The site on this DUF2007 domain-containing protein from a Nitrospinota bacterium poses a mixed chemical problem. A strand offers backbone hydrogen bonds and greasy side chains, while the loop leading into it mingles isoleucines with charged residues. An 80-residue minibinder has to cover the nonpolar surface without stranding the polar groups.

Target sequence: METGILYEQALETLAKCGIEVELRDLADDDITIKSGLCEIGGRKTLIIDERLDTRARLAVAAEALRTVDLEGVYVPPAVREFLGLNE

Starting binder: GSNFFYMKIEPLPNGNAHIFYEDEDHILEIELSKEEMEEFVKEAEEEYGGIESDDPDVQFKLAMAFILKLYLKELEEENQ

Co-folded model of the target and the binder:
Amino acid sequence: METGILYEQALETLAKCGIEVELRDLADDDITIKSGLCEIGGRKTLIIDERLDTRARLAVAAEALRTVDLEGVYVPPAVREFLGLNE
Amino acid sequence: GSNFFYMKIEPLPNGNAHIFYEDEDHILEIELSKEEMEEFVKEAEEEYGGIESDDPDVQFKLAMAFILKLYLKELEEENQ
């Protein structure tokens, strides 16, 4: 499966988990950070550095999916395999 | 290697926030007042503002400061 398609499936899975994705231009901020997942009062946002290429963005999305509870969430087979969620 | 952080801010009825932060090198759970959050952001910006660093301690402080700053801005908007 192409990395771009896998990335899109990962983003769809994140959306099913209630996670909003925000691409940020970190060059415009006084505070420079790497990618991460934040939750403020129950609202979950994945912050992705927009300088990353698709493969690196996929890795960030995968880390977010490994951090959250996926119980009751459909995870496409290709995404499950990429995450290492074999049962 | 890459460093991915998770941070959770739970507002409390007393105006403080319960904060959980985790990355590869750090785990922190703490309650901060609004004033303590403002001081953390100010100190991080003064010490590390505009700096890109691979030092895990600097990354931890900048990640926390970034998310706290977003939260503090939301609080200001609610009070308008």
């Amino acid at each position: 499966m192409e990395t771009g398609i896998l990335y899109e499936q990962a983003l769809e899975t994140l959306a099913k988990c209630g996670i909003e994705v925000e691409l940020r231009d970190l060059a415009d901020d006084d505070i420079t950070i790497k990618s991460g997942l934040c939750e403020i009062g129950g609202r979950k946002t994945l912050i992705i550095d927009e300088r990353l290429d698709t493969r690196a963005r996929l890795a960030v999305a995968a880390e977010a999916l490994r951090t959250v509870d996926l119980e009751g969430v459909y995870v496409p087979p290709a995404v499950r395999e990429f995450l290492g969620l074999n049962e | 290697g890459s460093n991915f952080f998770y941070m959770k801010i739970e507002p409390l009825p007393n105006g403080n926030a319960h904060i959980f932060y985790e990355d590869e090198d750090h785990i922190l759970e703490i309650e901060l007042s609004k004033e303590e959050m403002e001081e953390f952001v100010k100190e991080a910006e003064e010490e590390y503002g505009g700096i890109e660093s691979d030092d895990p301690d600097v990354q931890f402080k900048l990640a926390m400061a970034f998310i706290l700053k977003l939260y503090l801005k939301e609080l200001e908007e609610e009070n308008q």

All structures and binding outcomes here are predictions, with no measured affinities behind them. Each trial mutates the reference, the best binder so far, which at first is the starting design.

## Trial 1: Position 70

Against the target, the Leu70 to Met form is predicted to perform on a par with the reference. In the binder's second helix, Leu70 has no steady target contact, and the flexible methionine only grazes target Cys38 and Ile47. Leucine stays.

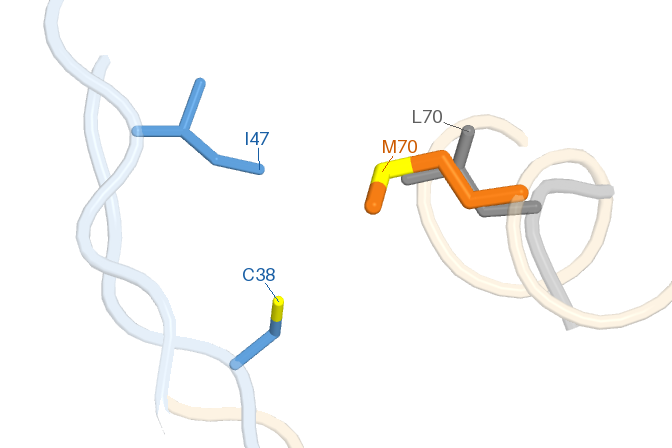
Leu70 to Met near target Cys38 and Ile47, with the old side chain gray, the new one orange and target residues blue. These views use one predicted model apiece and draw its polar contacts as dashes; the text goes by what most predictions agree on, which may be fewer bonds.

## Trial 2: Positions 1, 9, 10 and 54

The variant with Gly1 to Tyr, Ile9 to Leu, Glu10 to Ala and Asp54 to Ser is predicted to bind the target worse. Position 1 stays off the target, and Leu9 keeps the isoleucine's contacts. Ala10 removes a like charge near target Glu39, but Ser54 gives up a salt bridge to target Lys34. That loss is a plausible cause, though not isolated, and the set is dropped.

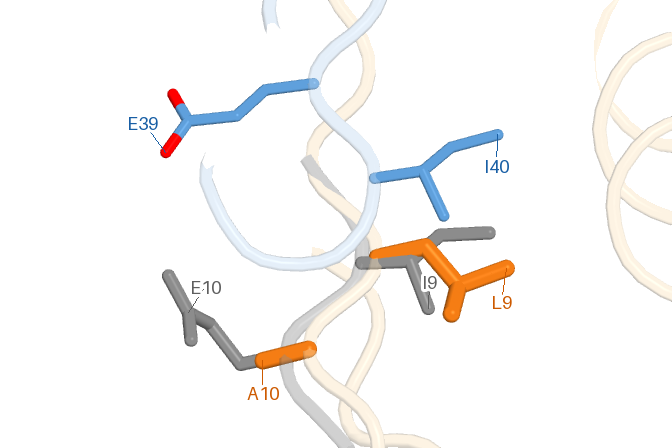
Ile9 to Leu and Glu10 to Ala beside target Glu39 and Ile40.

## Trial 3: Position 66

Incorporating Phe66 to Tyr is expected to leave affinity about unchanged. From the second helix, the ring lies against target Arg24, Ile31, Ile33 and Ile47. Tyrosine keeps these, reaches target Leu26 and hydrogen-bonds to Arg24 and Asp29. The new bonds may only repay the cost of taking a hydroxyl out of water. Phenylalanine stays.

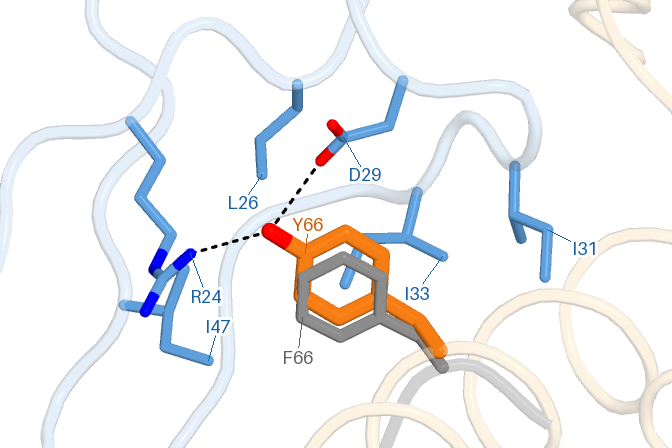
Phe66 to Tyr among target Arg24, Leu26, Asp29, Ile31, Ile33 and Ile47.

## Trial 4: Positions 4, 8, 9 and 69

Should the binder carry Phe4 to Trp, Lys8 to Asn, Ile9 to Asn and Lys69 to Arg, its predicted affinity falls sharply. No reliable docked structure emerges, so the new contacts are unknown. Phe4 normally nestles among target Gly36, Leu37, Leu46, Val60, Glu63 and Ala64, where tryptophan may be too large; two asparagines could also weaken the binder's first strand. None is kept.

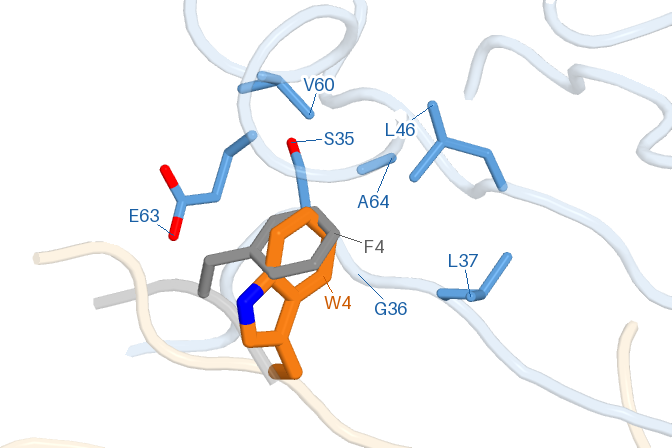
Phe4 to Trp with target Ser35, Gly36, Leu37, Leu46, Val60, Glu63 and Ala64.

## Trial 5: Position 5

Phe5 to Lys is predicted to yield a looser binder. On the first strand, Phe5 covers target Ile33, Ser35 and Gly36 and pairs its backbone with Leu37. Lysine merely brushes that leucine, and binder Phe4 loses target Val60. A slim, charged chain seems a poor substitute for the ring, which stays.

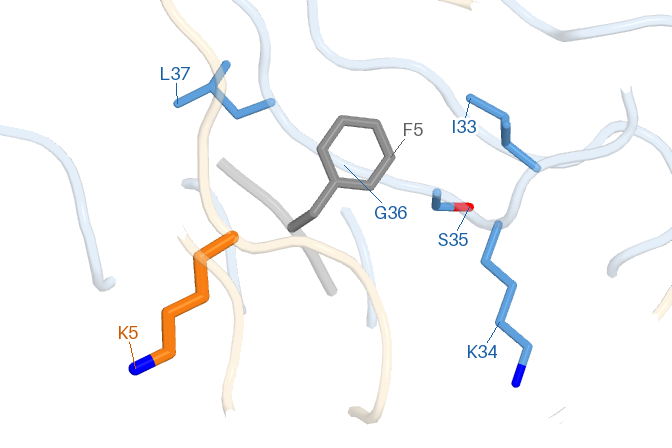
Phe5 to Lys beside the target stretch from Ile33 to Leu37.

## Trial 6: Position 59

The Gln59 to Asn variant is computed to bind more strongly than the reference. Both amides rest against target Lys34 from the second helix, so the contacts do not explain the gain. This variant becomes the reference.

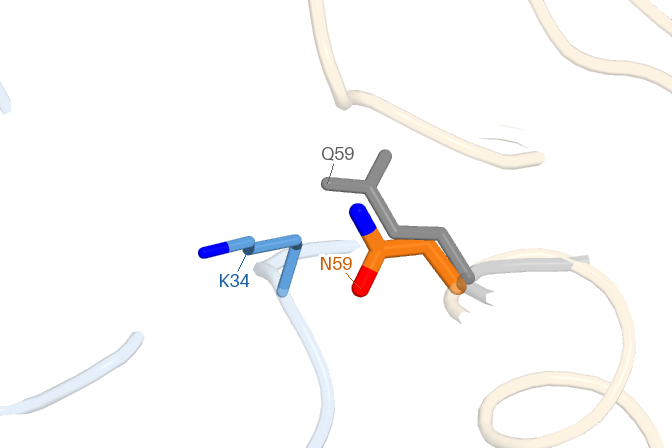
Gln59 to Asn next to target Lys34.

## Trial 7: Positions 5, 66, 67 and 69

The form with Phe5 to Asp, Phe66 to Ser, Ile67 to Tyr and Lys69 to Met is predicted to perform far worse than the reference. Asp5 keeps only its backbone pairing, and Ser66 touches only target Ile33. Tyr67 trades target Ile40 for Ile47, while Met69 swaps a salt bridge to target Asp30 for contact with Ile31. Losing two aromatic rings probably hurts, but blame cannot be apportioned. The set is discarded.

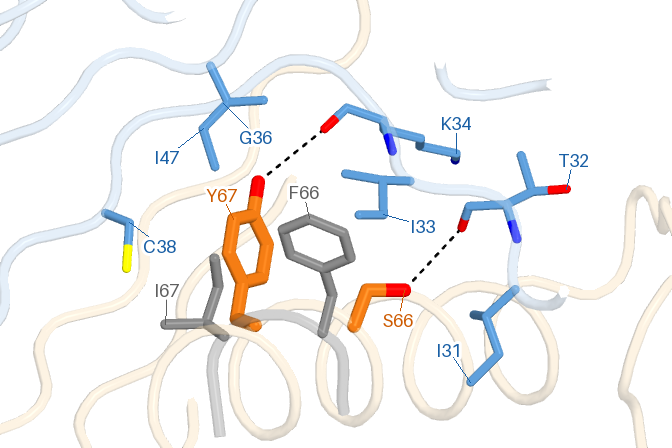
Ile67 to Tyr and Phe66 to Ser with target Ile31, Thr32, Ile33, Lys34, Gly36, Cys38 and Ile47.

## Trial 8: Position 8

The Lys8 to Arg variant is modelled as binding the target about equally well. Either long, positive side chain lies along target Glu39 from the first strand, and the guanidinium adds no new contact. Lysine stays.

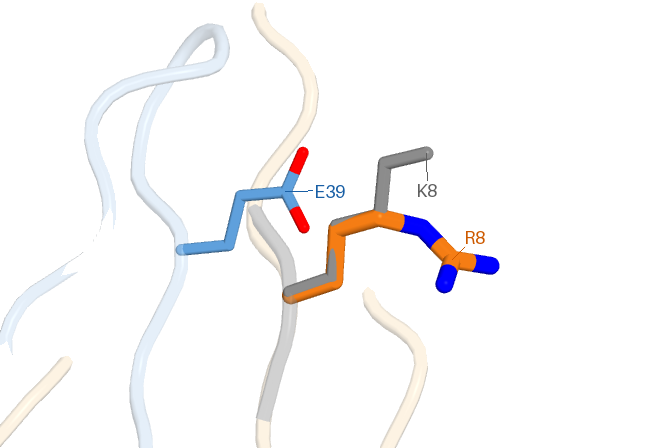
Lys8 to Arg beside target Glu39.

## Trial 9: Position 52

Incorporating Glu52 to Lys is expected to reduce affinity. This loop glutamate leans on target Thr32 and forms a salt bridge with Arg51. Lysine loses both and puts a positive charge beside the arginine, while binder Asn59 comes off target Lys34. Turning attraction into repulsion is the likely cost, and glutamate stays.

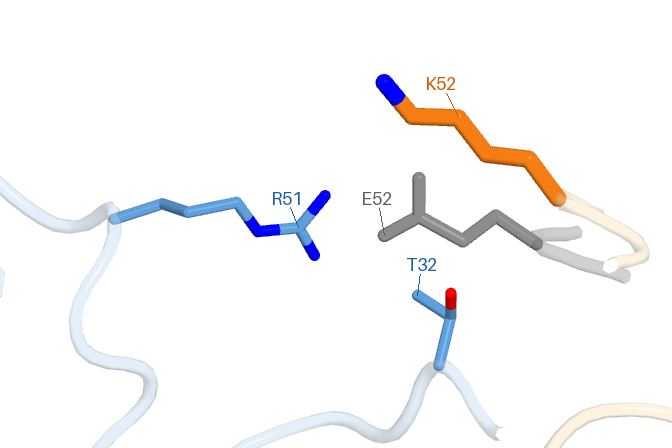
Glu52 to Lys near target Thr32 and Arg51.

## Trial 10: Positions 8, 9, 66 and 69

With Lys8 to Tyr, Ile9 to Ser, Phe66 to Leu and Lys69 to Ser, predicted affinity falls steeply. Tyr8 still meets target Glu39, but Ser9 loses the packing on target Ile40 and the backbone bond to Gly41. Leu66 holds only target Ile31 and Ile33, and Ser69 abandons target Asp30. A new salt bridge from binder Asp23 to target Lys34 apparently cannot compensate, and the set is dropped.

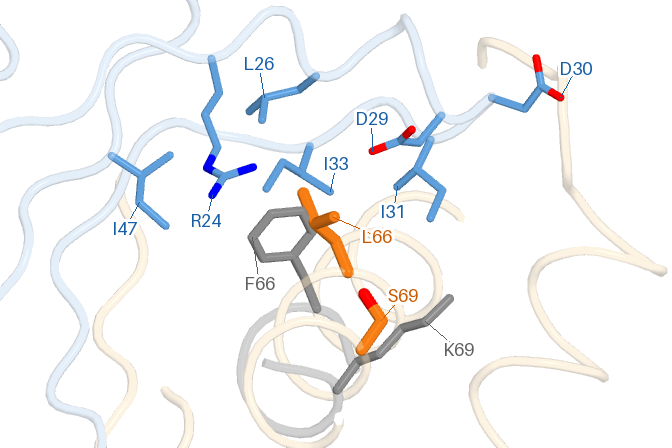
Phe66 to Leu and Lys69 to Ser with target Arg24, Leu26, Asp29, Asp30, Ile31, Ile33 and Ile47.

## Trial 11: Position 66

Phe66 to Lys, applied to this binder, yields looser predicted binding. Lysine keeps target Ile31 and Ile33 and hydrogen-bonds to the backbone of Leu26, but lets go of Arg24, Asp29 and Ile47. Since tyrosine is tolerated here, the patch seems to prefer a broad, uncharged ring. Phenylalanine remains.

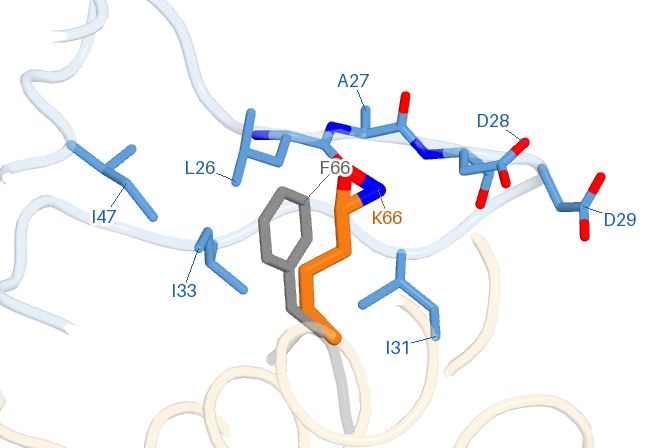
Phe66 to Lys among target Leu26, Ala27, Asp28, Asp29, Ile31, Ile33 and Ile47.

## Trial 12: Position 5

The Phe5 to Trp variant is modelled as binding about as strongly as the reference. Tryptophan keeps the old contacts, spreads onto target Lys34, Leu37, Cys38 and Ile47, and hydrogen-bonds to the backbone of Lys34 and Ser35. The larger ring evidently fits, yet its extra contacts bring no clear gain. The reference is unchanged.

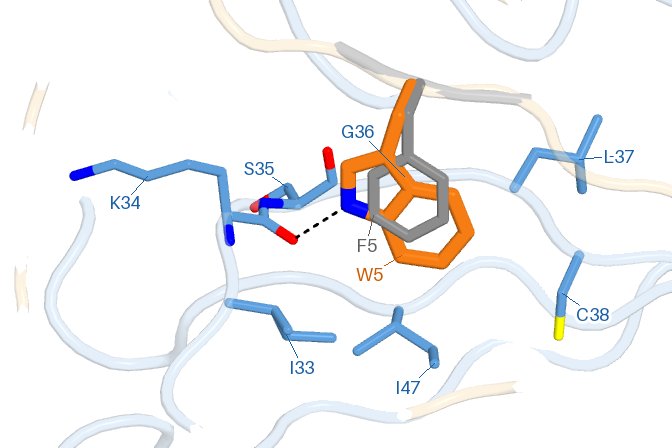
Phe5 to Trp against target Ile33 through Cys38, and Ile47.

## Trial 13: Positions 5, 8, 62 and 70

Against the target, the form with Phe5 to Trp, Lys8 to Arg, Leu62 to Ser and Leu70 to Met is predicted to outperform the reference. Trp5 again spans target Ile33 to Cys38, Arg8 stays on target Glu39, and Met70 skims target Cys38 and Ile40. In the second helix, Ser62 trades leucine's packing on target Ile31 for light contact. Binder Ser53 gains a backbone hydrogen bond to target Lys34, although binder Phe66 and Ile67 shed contacts.

Three of these mutations are neutral singly, and Ser62 has not been tried alone, so the gain could come from the serine or from the combination. All four enter the reference.

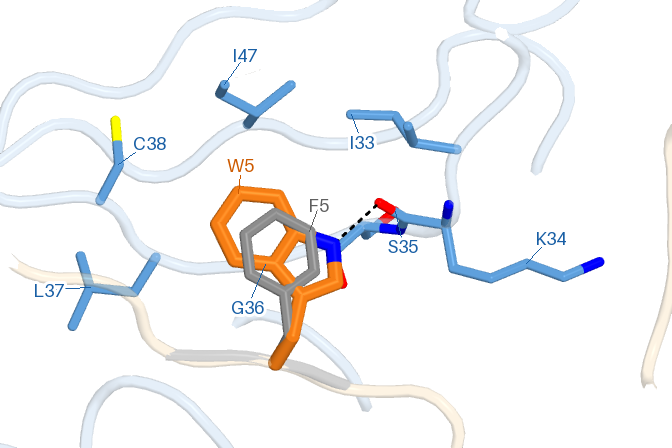
Phe5 to Trp with target Ile33 through Cys38, and Ile47.

## Trial 14: Position 9

The Ile9 to Val variant is predicted to bind about equally well. Valine, also beta-branched and well suited to a strand, preserves the backbone bonds to target Glu39 and Gly41 and the packing on Ile40. Isoleucine stays.

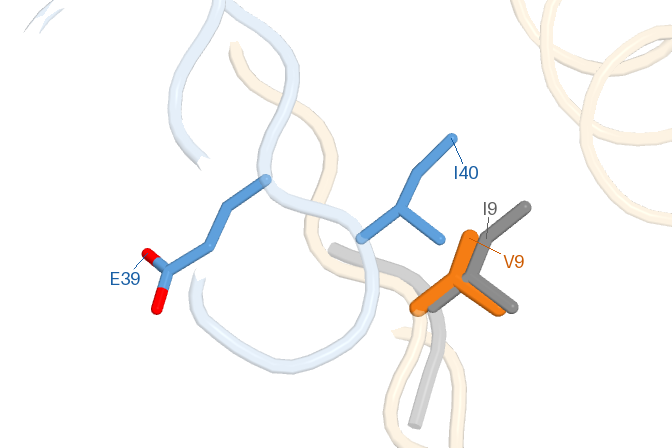
Ile9 to Val beside target Glu39 and Ile40.

## Trial 15: Position 7

Incorporating Met7 to Val is not expected to alter affinity. On the first strand, Met7 pairs with target Leu37 and Glu39 through its backbone, which valine does too, although binder Ile9 slips off target Ile40. Methionine stays.

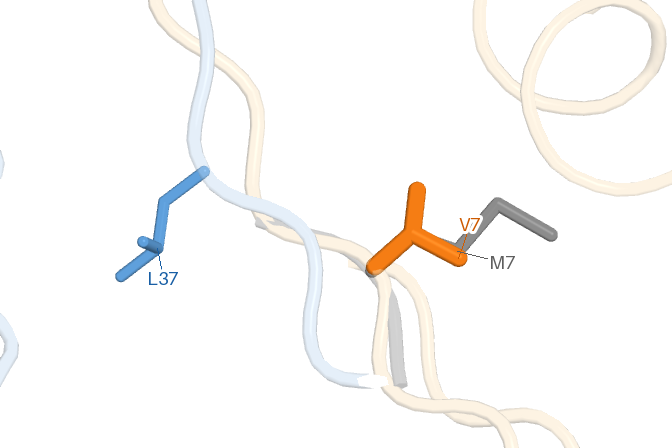
Met7 to Val next to target Leu37.

## Trial 16: Positions 7, 52, 65 and 71

Should the binder carry Met7 to Ile, Glu52 to Asp, Ala65 to Val and Tyr71 to Lys, its predicted affinity drops a long way. Ile7 and Val65 add packing on target Cys38 and Ile31, respectively. The shorter Asp52, however, loses the salt bridge to target Arg51, and target Ile40 is largely released by both Lys71 and binder Ile9. Either loss could matter, and the set is dropped.

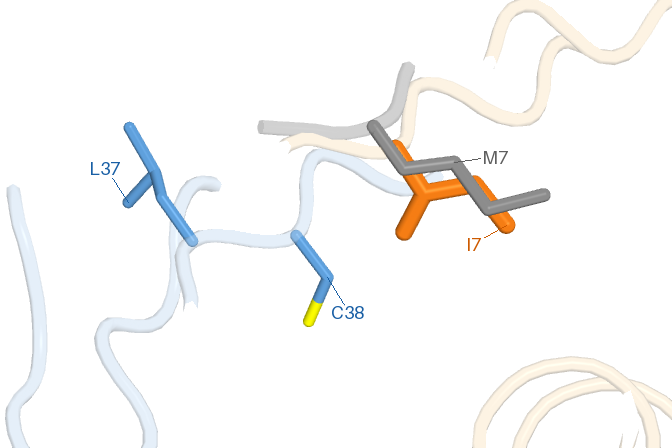
Met7 to Ile beside target Leu37 and Cys38.

## What the target wants

The best design comes from trial 13 and is predicted to bind far better than the start, with a confidently modelled interface. It carries Phe5 to Trp, Lys8 to Arg, Gln59 to Asn, Leu62 to Ser and Leu70 to Met.

Final sequence: GSNFWYMRIEPLPNGNAHIFYEDEDHILEIELSKEEMEEFVKEAEEEYGGIESDDPDVNFKSAMAFILKMYLKELEEENQ

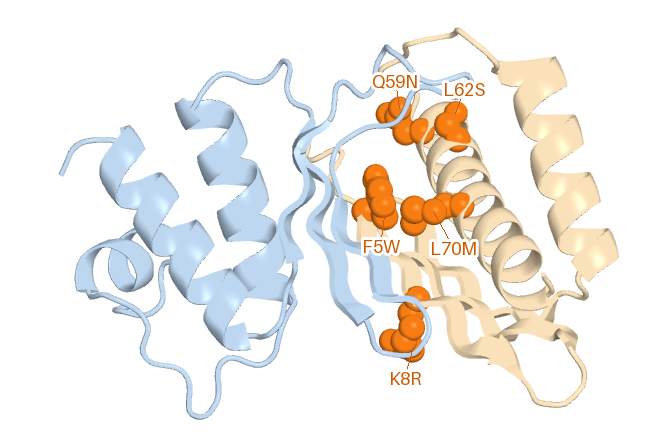
The final complex, target pale blue and binder pale orange, with side chains that differ from the start as orange spheres.

The predictions favor a binder strand whose positions 5, 7 and 9 pair with the backbone of target Leu37, Glu39 and Gly41, with valine tolerated at 7 or 9. They favor aromatic rings at binder positions 5 and 66, both against target Ile33, and a long acid at 52 facing target Arg51. Asparagine is preferred to glutamine at 59, and either lysine or arginine serves at 8.

Binder Phe4, the cover that Ile9 and Tyr71 give target Ile40, and the salt bridges from binder Asp54 and Lys69 also look worth keeping, though these residues are replaced at a cost only in combinations. The predictions argue most clearly against lysine in place of the ring at 5 or 66, and against a positive charge at 52.